Scientist: The site on this DUF952 domain-containing protein from Arenimonas mixes acidic side chains, aromatic rings and exposed backbone. How can an antibody Fv cover the greasy parts while satisfying the polar ones?

The target is: MSVQALPFGVYILAREADWARAHELGYWHTPALESEGFIHAASHEQVPGVYARHFADHVKVFVLKLDEAALVDYLQWDAHPVTGELYPHITAPIPLESVERVYEWPLEY

The starting Fv is: VH: EVQLQQSGPVLVKPGASVKISCKASGYTFTDYNIHWVRQSNGKSLEWIGRINAKKIETSYKHNFKDKASLTVDKSSSTAYMELHSLTSEDSAVYYCARLNNNYWGQGTTLTVSS VL: QAVVTQESALTTSPGETVTLTCRSSTGAVIALESPNWVQEKPDHLFTGLIAGIKNRAPGVPARFSGSLIGDKAALTITGAQTEDEAIYFCALLSLKDLVFGGGTKLTVL

Predicted structure:
């Protein structure tokens, strides 16, 4: 039994209600942008771990592949203060036109 | 550490062209845009344009579209701005910047004098 | 095209807390126009302070902090020092353009 891996890239994990609100607004925004200064993102390799830690309550989630070229002025990679692992962070709201592709997560067989 | 090192001051006559360099170090040059900004007589800052160092795609403010040409040399991690048909109104300090984390070059003074 | 508005001048004293603001003519600053703060000192010395809403540039003293106040970006200096006397520019970075405010001259008496 095989599970398709996400393509190489930078991703946002989104709950269905939050993704619907982003369509109403025209951009993706989270409270973390104001409180922490950035939107949390994940590499393709980090998506499963982020899902397990923060989204495993069995809600439907979308995984939004970002157009990194459109976001280079806002995308930074920061070391986790404990593990040192680099995580992608976005320092501005993400326009929906900068969301390149949407997957449902976990991926189905 | 990230550094943006610009070429030295330039004095030229009206009608000339000049090319200002911005050498980047301490990061992967092709992962970020380079922006160009000028400041005239210690007053307002004007955004001139930006270049994506990976795709070599440029965007210019409308009034600079015929004044400036932005290029990069990936092998030397250097961005360039060529300024054309200079007049005394182009006398300013010119800066390159990587606005991702807000790094600025030291500036290049351009004096256009008859 | 957006117009970015800043206080033209502010006066403070050493040890005081001062807040500079940055307003966009197109609406709330967070909405697709990421703020950036830059300090200009004599001899055209520019130092980036804040990238985005809160992200202090490396090496910038902790007394400098960024925030949102209502629909404006704000730069707060907590415990101003005499060397903080400078001109402070706000820039709003969009997908298309970067627009600078007119700058705030901060005097520290």
């Amino acid at each position: 039994m095989s599970v398709q891996a996400l393509p190489f890239g930078v991703y946002i994990l989104a709950r269905e209600a939050d993704w619907a609100r982003a369509h109403e607004l025209g951009y993706w925004h989270t409270p973390a942008l104001e409180s922490e200064g950035f939107i949390h993102a994940a590499s393709h390799e980090q998506v499963p771990g982020v899902y397990a830690r923060h989204f495993a309550d069995h809600v439907k989630v979308f995984v939004l592949k970002l157009d990194e070229a459109a976001l280079v002025d806002y995308l930074q990679w920061d070391a986790h203060p404990v593990t040192g692992e680099l995580y992608p962070h976005i320092t501005a709201p993400i326009p929906l036109e900068s969301v390149e592709r949407v997957y449902e997560w976990p991926l189905e067989y | 550490e990230v550094q943006l090192q610009q070429s030295g001051p330039v004095l030229v006559k009206p009608g000339a062209s000049v090319k200002i360099s911005c050498k980047a170090s301490g990061y992967t040059f092709t992962d970020y845009n380079i922006h160009w900004v000028r400041q005239s007589n210690g007053k307002s800052l004007e955004w001139i344009g930006r270049i994506n160092a990976k795709k070599i795609e440029t965007s210019y403010k409308h009034n600079f579209k015929d004044k400036a040409s932005l290029t990069v040399d990936k092998s030397s991690s250097t961005a360039y701005m060529e300024l054309h048909s200079l007049t005394s109104e182009d006398s300013a300090v010119y800066y390159c910047a990587r606005l991702n984390n807000n790094y600025w070059g030291q500036g290049t003074t351009l004096t256009v004098s008859s | 095209q957006a117009v970015v508005t800043q206080e033209s001048a502010l006066t403070t004293s050493p040890g005081e807390t001062v807040t500079l603001t940055c307003r966009s003519s197109t609406g709330a600053v967070i909405a697709l126009e990421s703020p950036n703060w830059v300090q200009e000192k004599p001899d055209h010395l520019f130092t980036g302070l804040i990238a985005g809403i809160k992200n202090r540039a490396p090496g910038v003293p902790a007394r400098f902090s960024g925030s949102l106040i209502g629909d404006k970006a704000a730069l707060t200096i907590t415990g101003a020092q005499t060397e903080d006397e400078a001109i402070y520019f706000c820039a709003l970075l969009s997908l298309k353009d970067l627009v600078f405010g007119g700058g705030t001259k901060l005097t520290v008496l």

Colleague: The structures here are computed, so every effect on binding is a prediction rather than a measurement. H: and L: mark the binder's heavy and light chains, target residues have no prefix, and numbering is sequential along each chain.

Scientist: Does L:L32E + L:I53Y + L:S94P push affinity up or down?

Colleague: Far down, by prediction, with no reliable pose. Originally L:Leu32 rests on Tyr27, L:Ile53 rests on Leu33, and the L:Ser94 backbone hydrogen-bonds to Tyr74. Charge, bulk and proline's rigidity could each disturb these contacts.

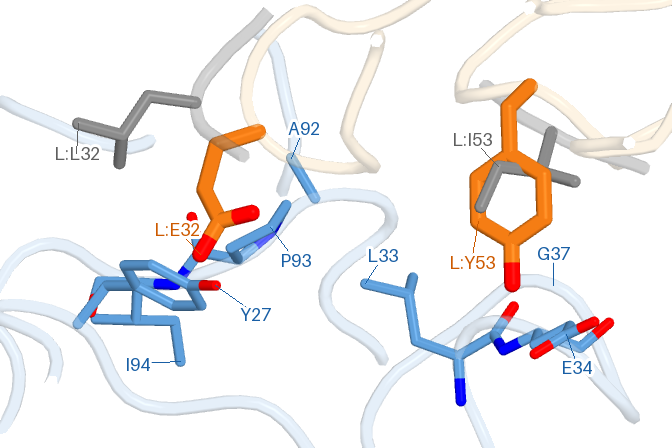
L:L32E and L:I53Y overlaid on the earlier pose near Tyr27 and Leu33, with old side chains gray, new ones orange and target residues blue. Only one of the repeated predictions is pictured each time, with dashes for its possible hydrogen bonds; a bond that most other predictions lack is treated as absent in the text.

Scientist: Good or bad for binding: H:N33D + L:S34Q + L:L95P?

Colleague: Very bad in the model, which cannot place the binder confidently. H:Asn33 in CDR-H1 hydrogen-bonds to Asp73, which an aspartate might repel. The other swaps could upset L:Ser34's bond to the Thr91 backbone and L:Leu95's contact with Pro95.

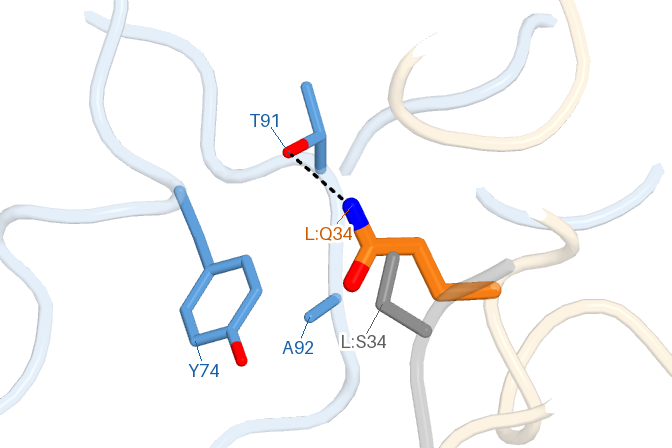
L:S34Q beside Tyr74, Thr91 and Ala92.

Scientist: Rank L:L95V against the baseline, still our starting design: which binds more strongly?

Colleague: The variant is predicted stronger and becomes the baseline. This CDR-L3 position keeps touching Pro95 and gains a hydrogen bond from its backbone to Tyr74. Perhaps the shorter side chain lets the loop settle closer.

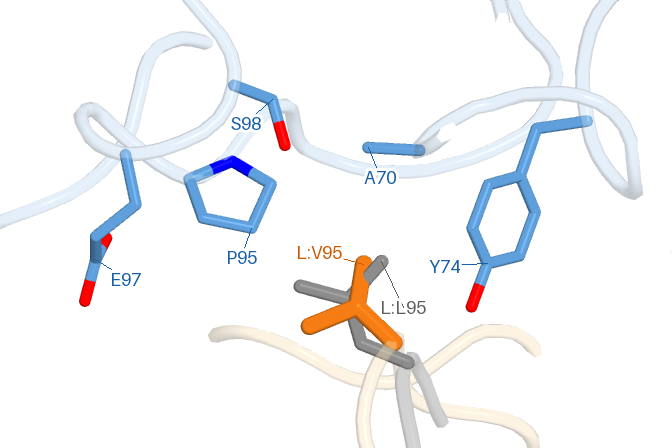
L:L95V near Tyr74 and Pro95.

Scientist: What's H:E57K + L:E33R likely to do to binding?

Colleague: Diminish it, the prediction says. Neither new residue holds a steady contact, whereas L:Glu33 grazes Pro93. Contacts appear elsewhere with Ala69, Glu34 and Pro93, but L:Leu93 and L:Val95 lose their backbone bonds to Tyr74, which may matter more.

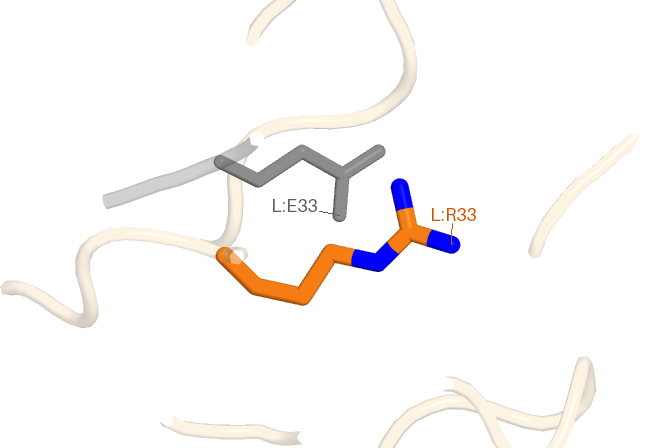
L:E33R, with no target residue close enough to draw.

Scientist: Does the H:N101R + L:L93M design bind more tightly than the baseline?

Colleague: Yes, as modelled, and both swaps carry forward. In CDR-H3, H:Asn101 only brushes Gln76, while the longer, positive arginine lies against it and forms a salt bridge with Asp78. L:Met93 retains leucine's contacts with Asp73 and Tyr74. The bridge is a plausible cause, though neither swap is tested alone.

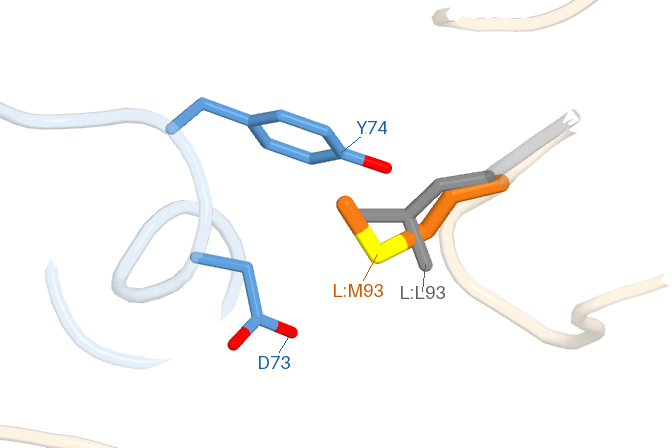
L:L93M beside Asp73 and Tyr74.

Scientist: Briefly: H:L99E + L:I30F and binding?

Colleague: A severe predicted loss, without a dependable pose. H:Leu99 skims Asp73, so glutamate could bring like charges together. Phenylalanine may also fit poorly where L:Ile30 meets Leu33.

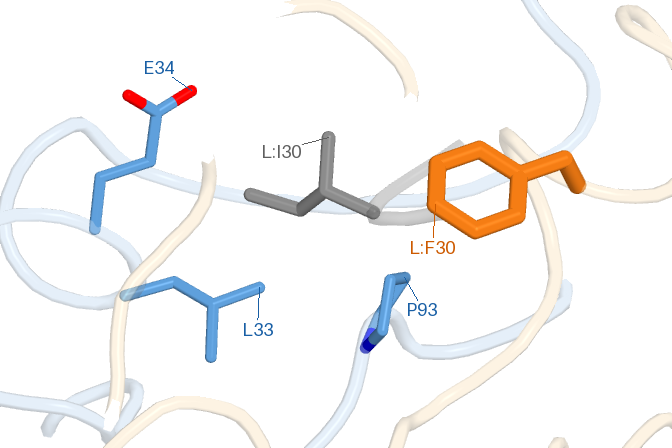
L:I30F overlaid on the earlier pose near Leu33, Glu34 and Pro93.

Scientist: I'd welcome your opinion on whether H:E57K + L:L32Y + L:E33R moves affinity up or down.

Colleague: Up, by prediction, making this the baseline. In CDR-L1, L:Leu32 has no steady contact by now, but tyrosine lies against Gly26, Tyr27 and Pro95 and hydrogen-bonds to the Leu25 backbone. H:Lys57 has no steady partner, L:Arg33 grazes Pro93, and L:Ile30 leaves Leu33. Since the two charge swaps fare worse on an earlier baseline, I infer that tyrosine's ring and hydroxyl help.

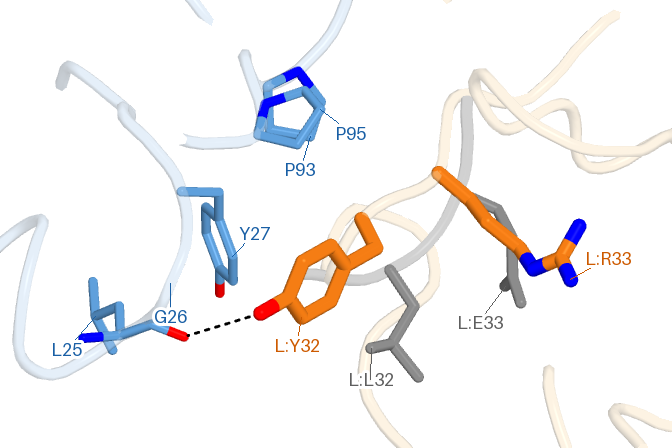
L:L32Y and L:E33R near Leu25, Gly26, Tyr27, Pro93 and Pro95.

Scientist: Is H:N33F good or bad for binding?

Colleague: Very bad, as computed, and no trustworthy pose emerges. Asparagine nestles against Val72 and Asp73 and hydrogen-bonds to the latter. Phenylalanine cannot supply that bond and is probably too bulky.

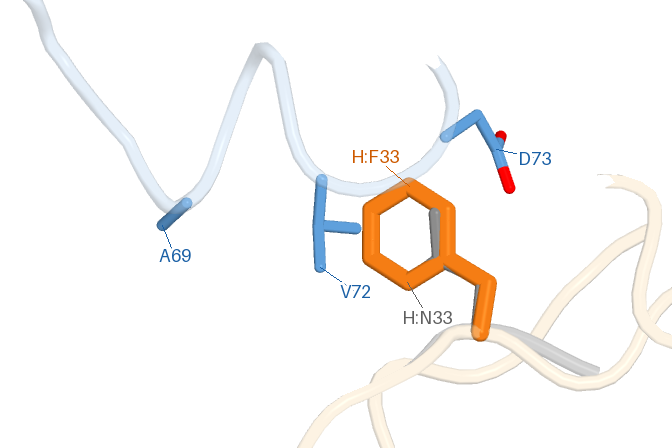
H:N33F near Ala69, Val72 and Asp73.

Scientist: Which binds more strongly, H:Y32M + L:K54Q or the baseline?

Colleague: The baseline, by a wide predicted margin. H:Met32 skims Val72 just as tyrosine does. In CDR-L2, replacing L:Lys54 shifts a hydrogen bond from the backbone of Ser35 to that of Glu36 and removes a positive charge near acidic residues. L:Tyr32 also loses Leu25, Gly26 and Pro95, so some harm may be indirect.

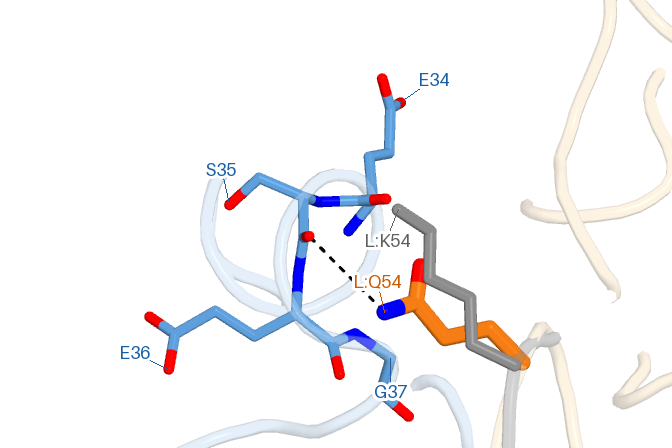
L:K54Q beside Glu34, Ser35, Glu36 and Gly37.

Scientist: What is H:N102D + L:Y32L + L:M93L likely to do?

Colleague: Greatly diminish binding, according to the model. L:Leu32 touches Tyr27 and Pro93 but lacks tyrosine's bond to Leu25. L:Leu93 only grazes Tyr74, giving up the backbone bond and the Asp73 contact. Neither residue at H:102 engages steadily, yet nearby H:Asn100 loses its bonds to the Val72 and Leu75 backbone. New heavy-chain contacts apparently fail to compensate.

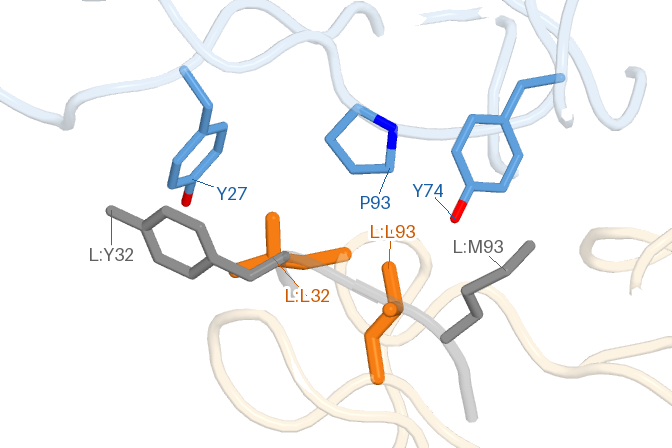
L:Y32L and L:M93L near Tyr27, Tyr74 and Pro93, with the old binder overlaid on the new pose.

Scientist: Does H:R101S + L:K96R hold the target more tightly than the baseline?

Colleague: No, predicted binding is far weaker and the pose is uncertain. Serine is short and neutral, so it cannot keep the Asp78 salt bridge. That seems likelier to matter than the conservative swap at L:Lys96, which merely brushes Glu97, but the effects are not separated.

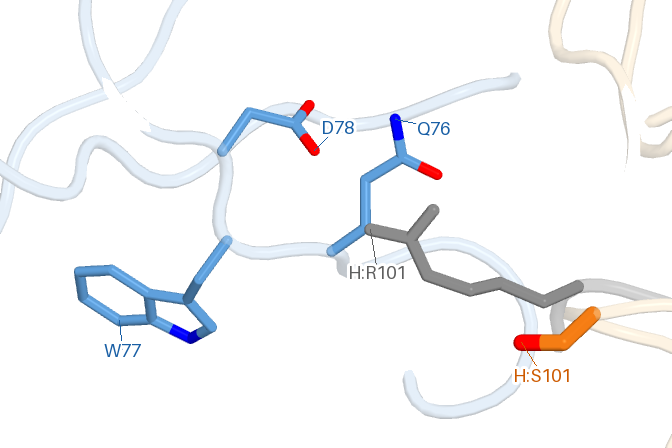
H:R101S overlaid on the earlier pose near Gln76, Trp77 and Asp78.

Scientist: In brief, L:I53L and binding?

Colleague: It impairs predicted binding. Isoleucine in CDR-L2 sits against Leu33, while leucine only skims Leu33, Glu34 and Thr91. The bonds from L:Tyr32 to Leu25 and L:Met93 to Tyr74 also disappear. These side chains are isomers, so the position of the branch seems to matter.

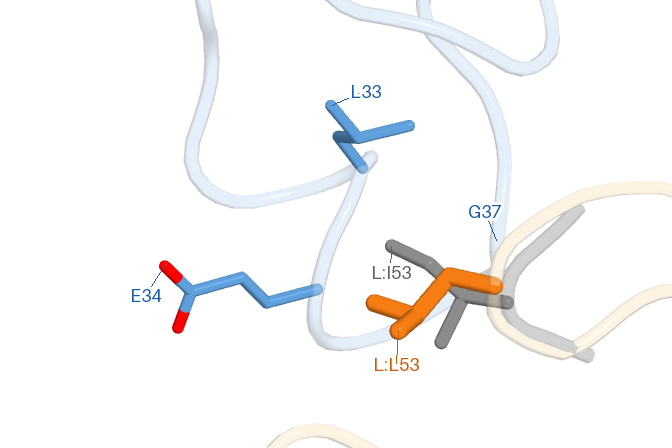
L:I53L near Leu33, Glu34 and Gly37.

Scientist: Would you expect H:K57E + L:S34R to push affinity up or down?

Colleague: Down, in the model. L:Ser34 bonds to the Thr91 backbone and touches Ala92. Arginine bonds to Thr91 and the Asp73 backbone and lies against Tyr74 and Ala92, while H:57 has no steady partner either way. The contacts look richer and don't explain the decline.

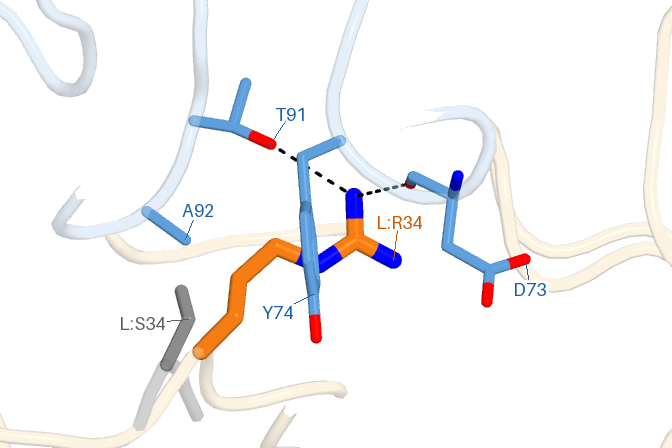
L:S34R among Asp73, Tyr74, Thr91 and Ala92.

Scientist: Good or bad: H:N100R + L:A31W + L:S34G?

Colleague: Very bad for predicted binding, with no convincing placement. H:Asn100's compact amide bonds to the Val72 and Leu75 backbone, a geometry arginine probably cannot copy. Tryptophan may crowd Tyr27 where L:Ala31 sits, and glycine removes serine's hydroxyl beside Thr91. Any of these could contribute.

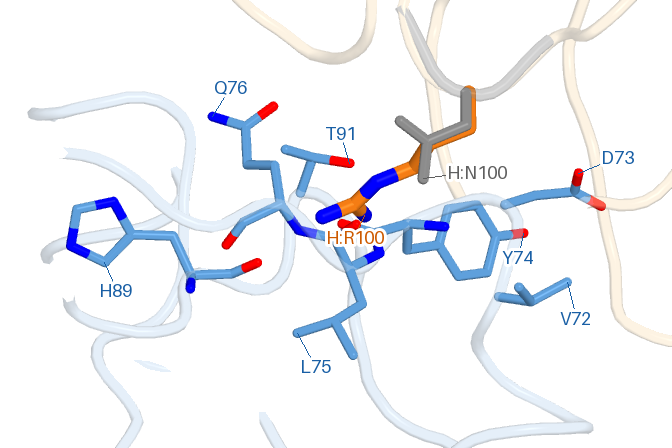
H:N100R overlaid on the earlier pose near Val72, Asp73 and Leu75.

Scientist: How does H:N33D + H:L99H + L:Y32V rank against the baseline?

Colleague: The baseline is predicted far stronger, and the variant finds no reliable pose. Aspartate again risks repelling Asp73, and valine lacks the reach and hydroxyl that tyrosine brings to Leu25. The effect of histidine, where H:Leu99 grazes Asp73, is unclear.

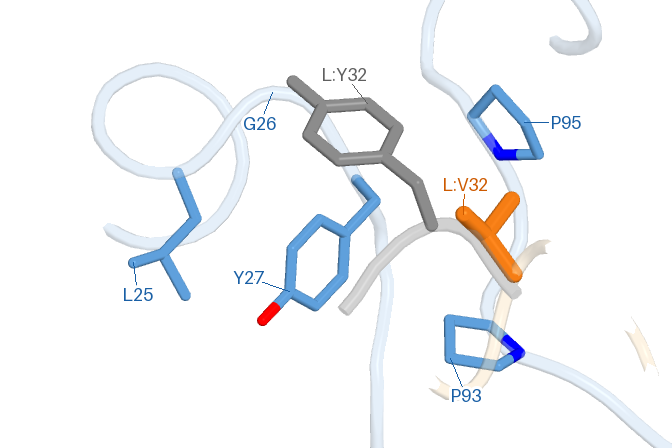
L:Y32V near Leu25, Gly26, Tyr27 and Pro95.

Scientist: Which design comes out best overall?

Colleague: The one carrying H:E57K + H:N101R + L:L32Y + L:E33R + L:L93M + L:L95V. It is predicted to bind far better than the start, with a confidently modelled interface.

Its sequence is: VH: EVQLQQSGPVLVKPGASVKISCKASGYTFTDYNIHWVRQSNGKSLEWIGRINAKKIKTSYKHNFKDKASLTVDKSSSTAYMELHSLTSEDSAVYYCARLNRNYWGQGTTLTVSS VL: QAVVTQESALTTSPGETVTLTCRSSTGAVIAYRSPNWVQEKPDHLFTGLIAGIKNRAPGVPARFSGSLIGDKAALTITGAQTEDEAIYFCALMSVKDLVFGGGTKLTVL

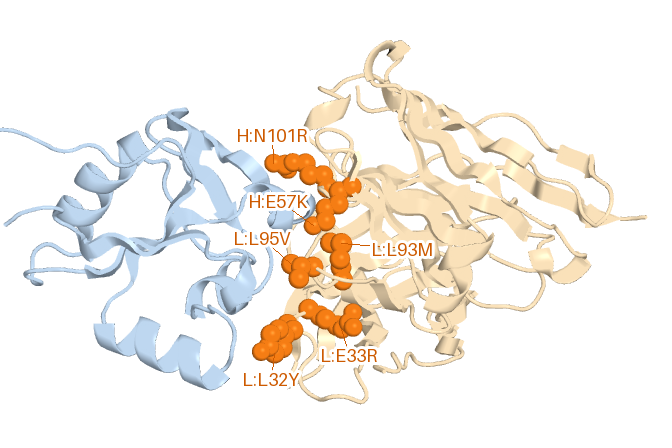
The final complex, with the target pale blue, the binder pale orange and side chains that differ from the start as orange spheres.

Scientist: So what does this target want from a binder?

Colleague: The predictions favor compact polar groups around Asp73, with H:Asn33 and H:His35 bonding to it and H:Asn100 holding the neighboring backbone. They also favor a long positive side chain at H:101 reaching Asp78, and an aromatic ring with a hydroxyl at L:32 reaching Tyr27 and Leu25, although both arrive alongside other swaps.

Elsewhere on the light chain, they favor backbone bonds from L:Met93 and L:Ser94 to Tyr74, and beta-branched hydrophobic residues at L:95 and L:53, against Pro95 and Leu33. Small L:Ser34 and positive L:Lys54 appear worth keeping for their bonds to target backbone.

They argue against phenylalanine at H:33 and leucine at L:53 and, less directly, against acids near Asp73 or long side chains at H:100 and L:34. Extra contacts alone are no assurance of better predicted binding.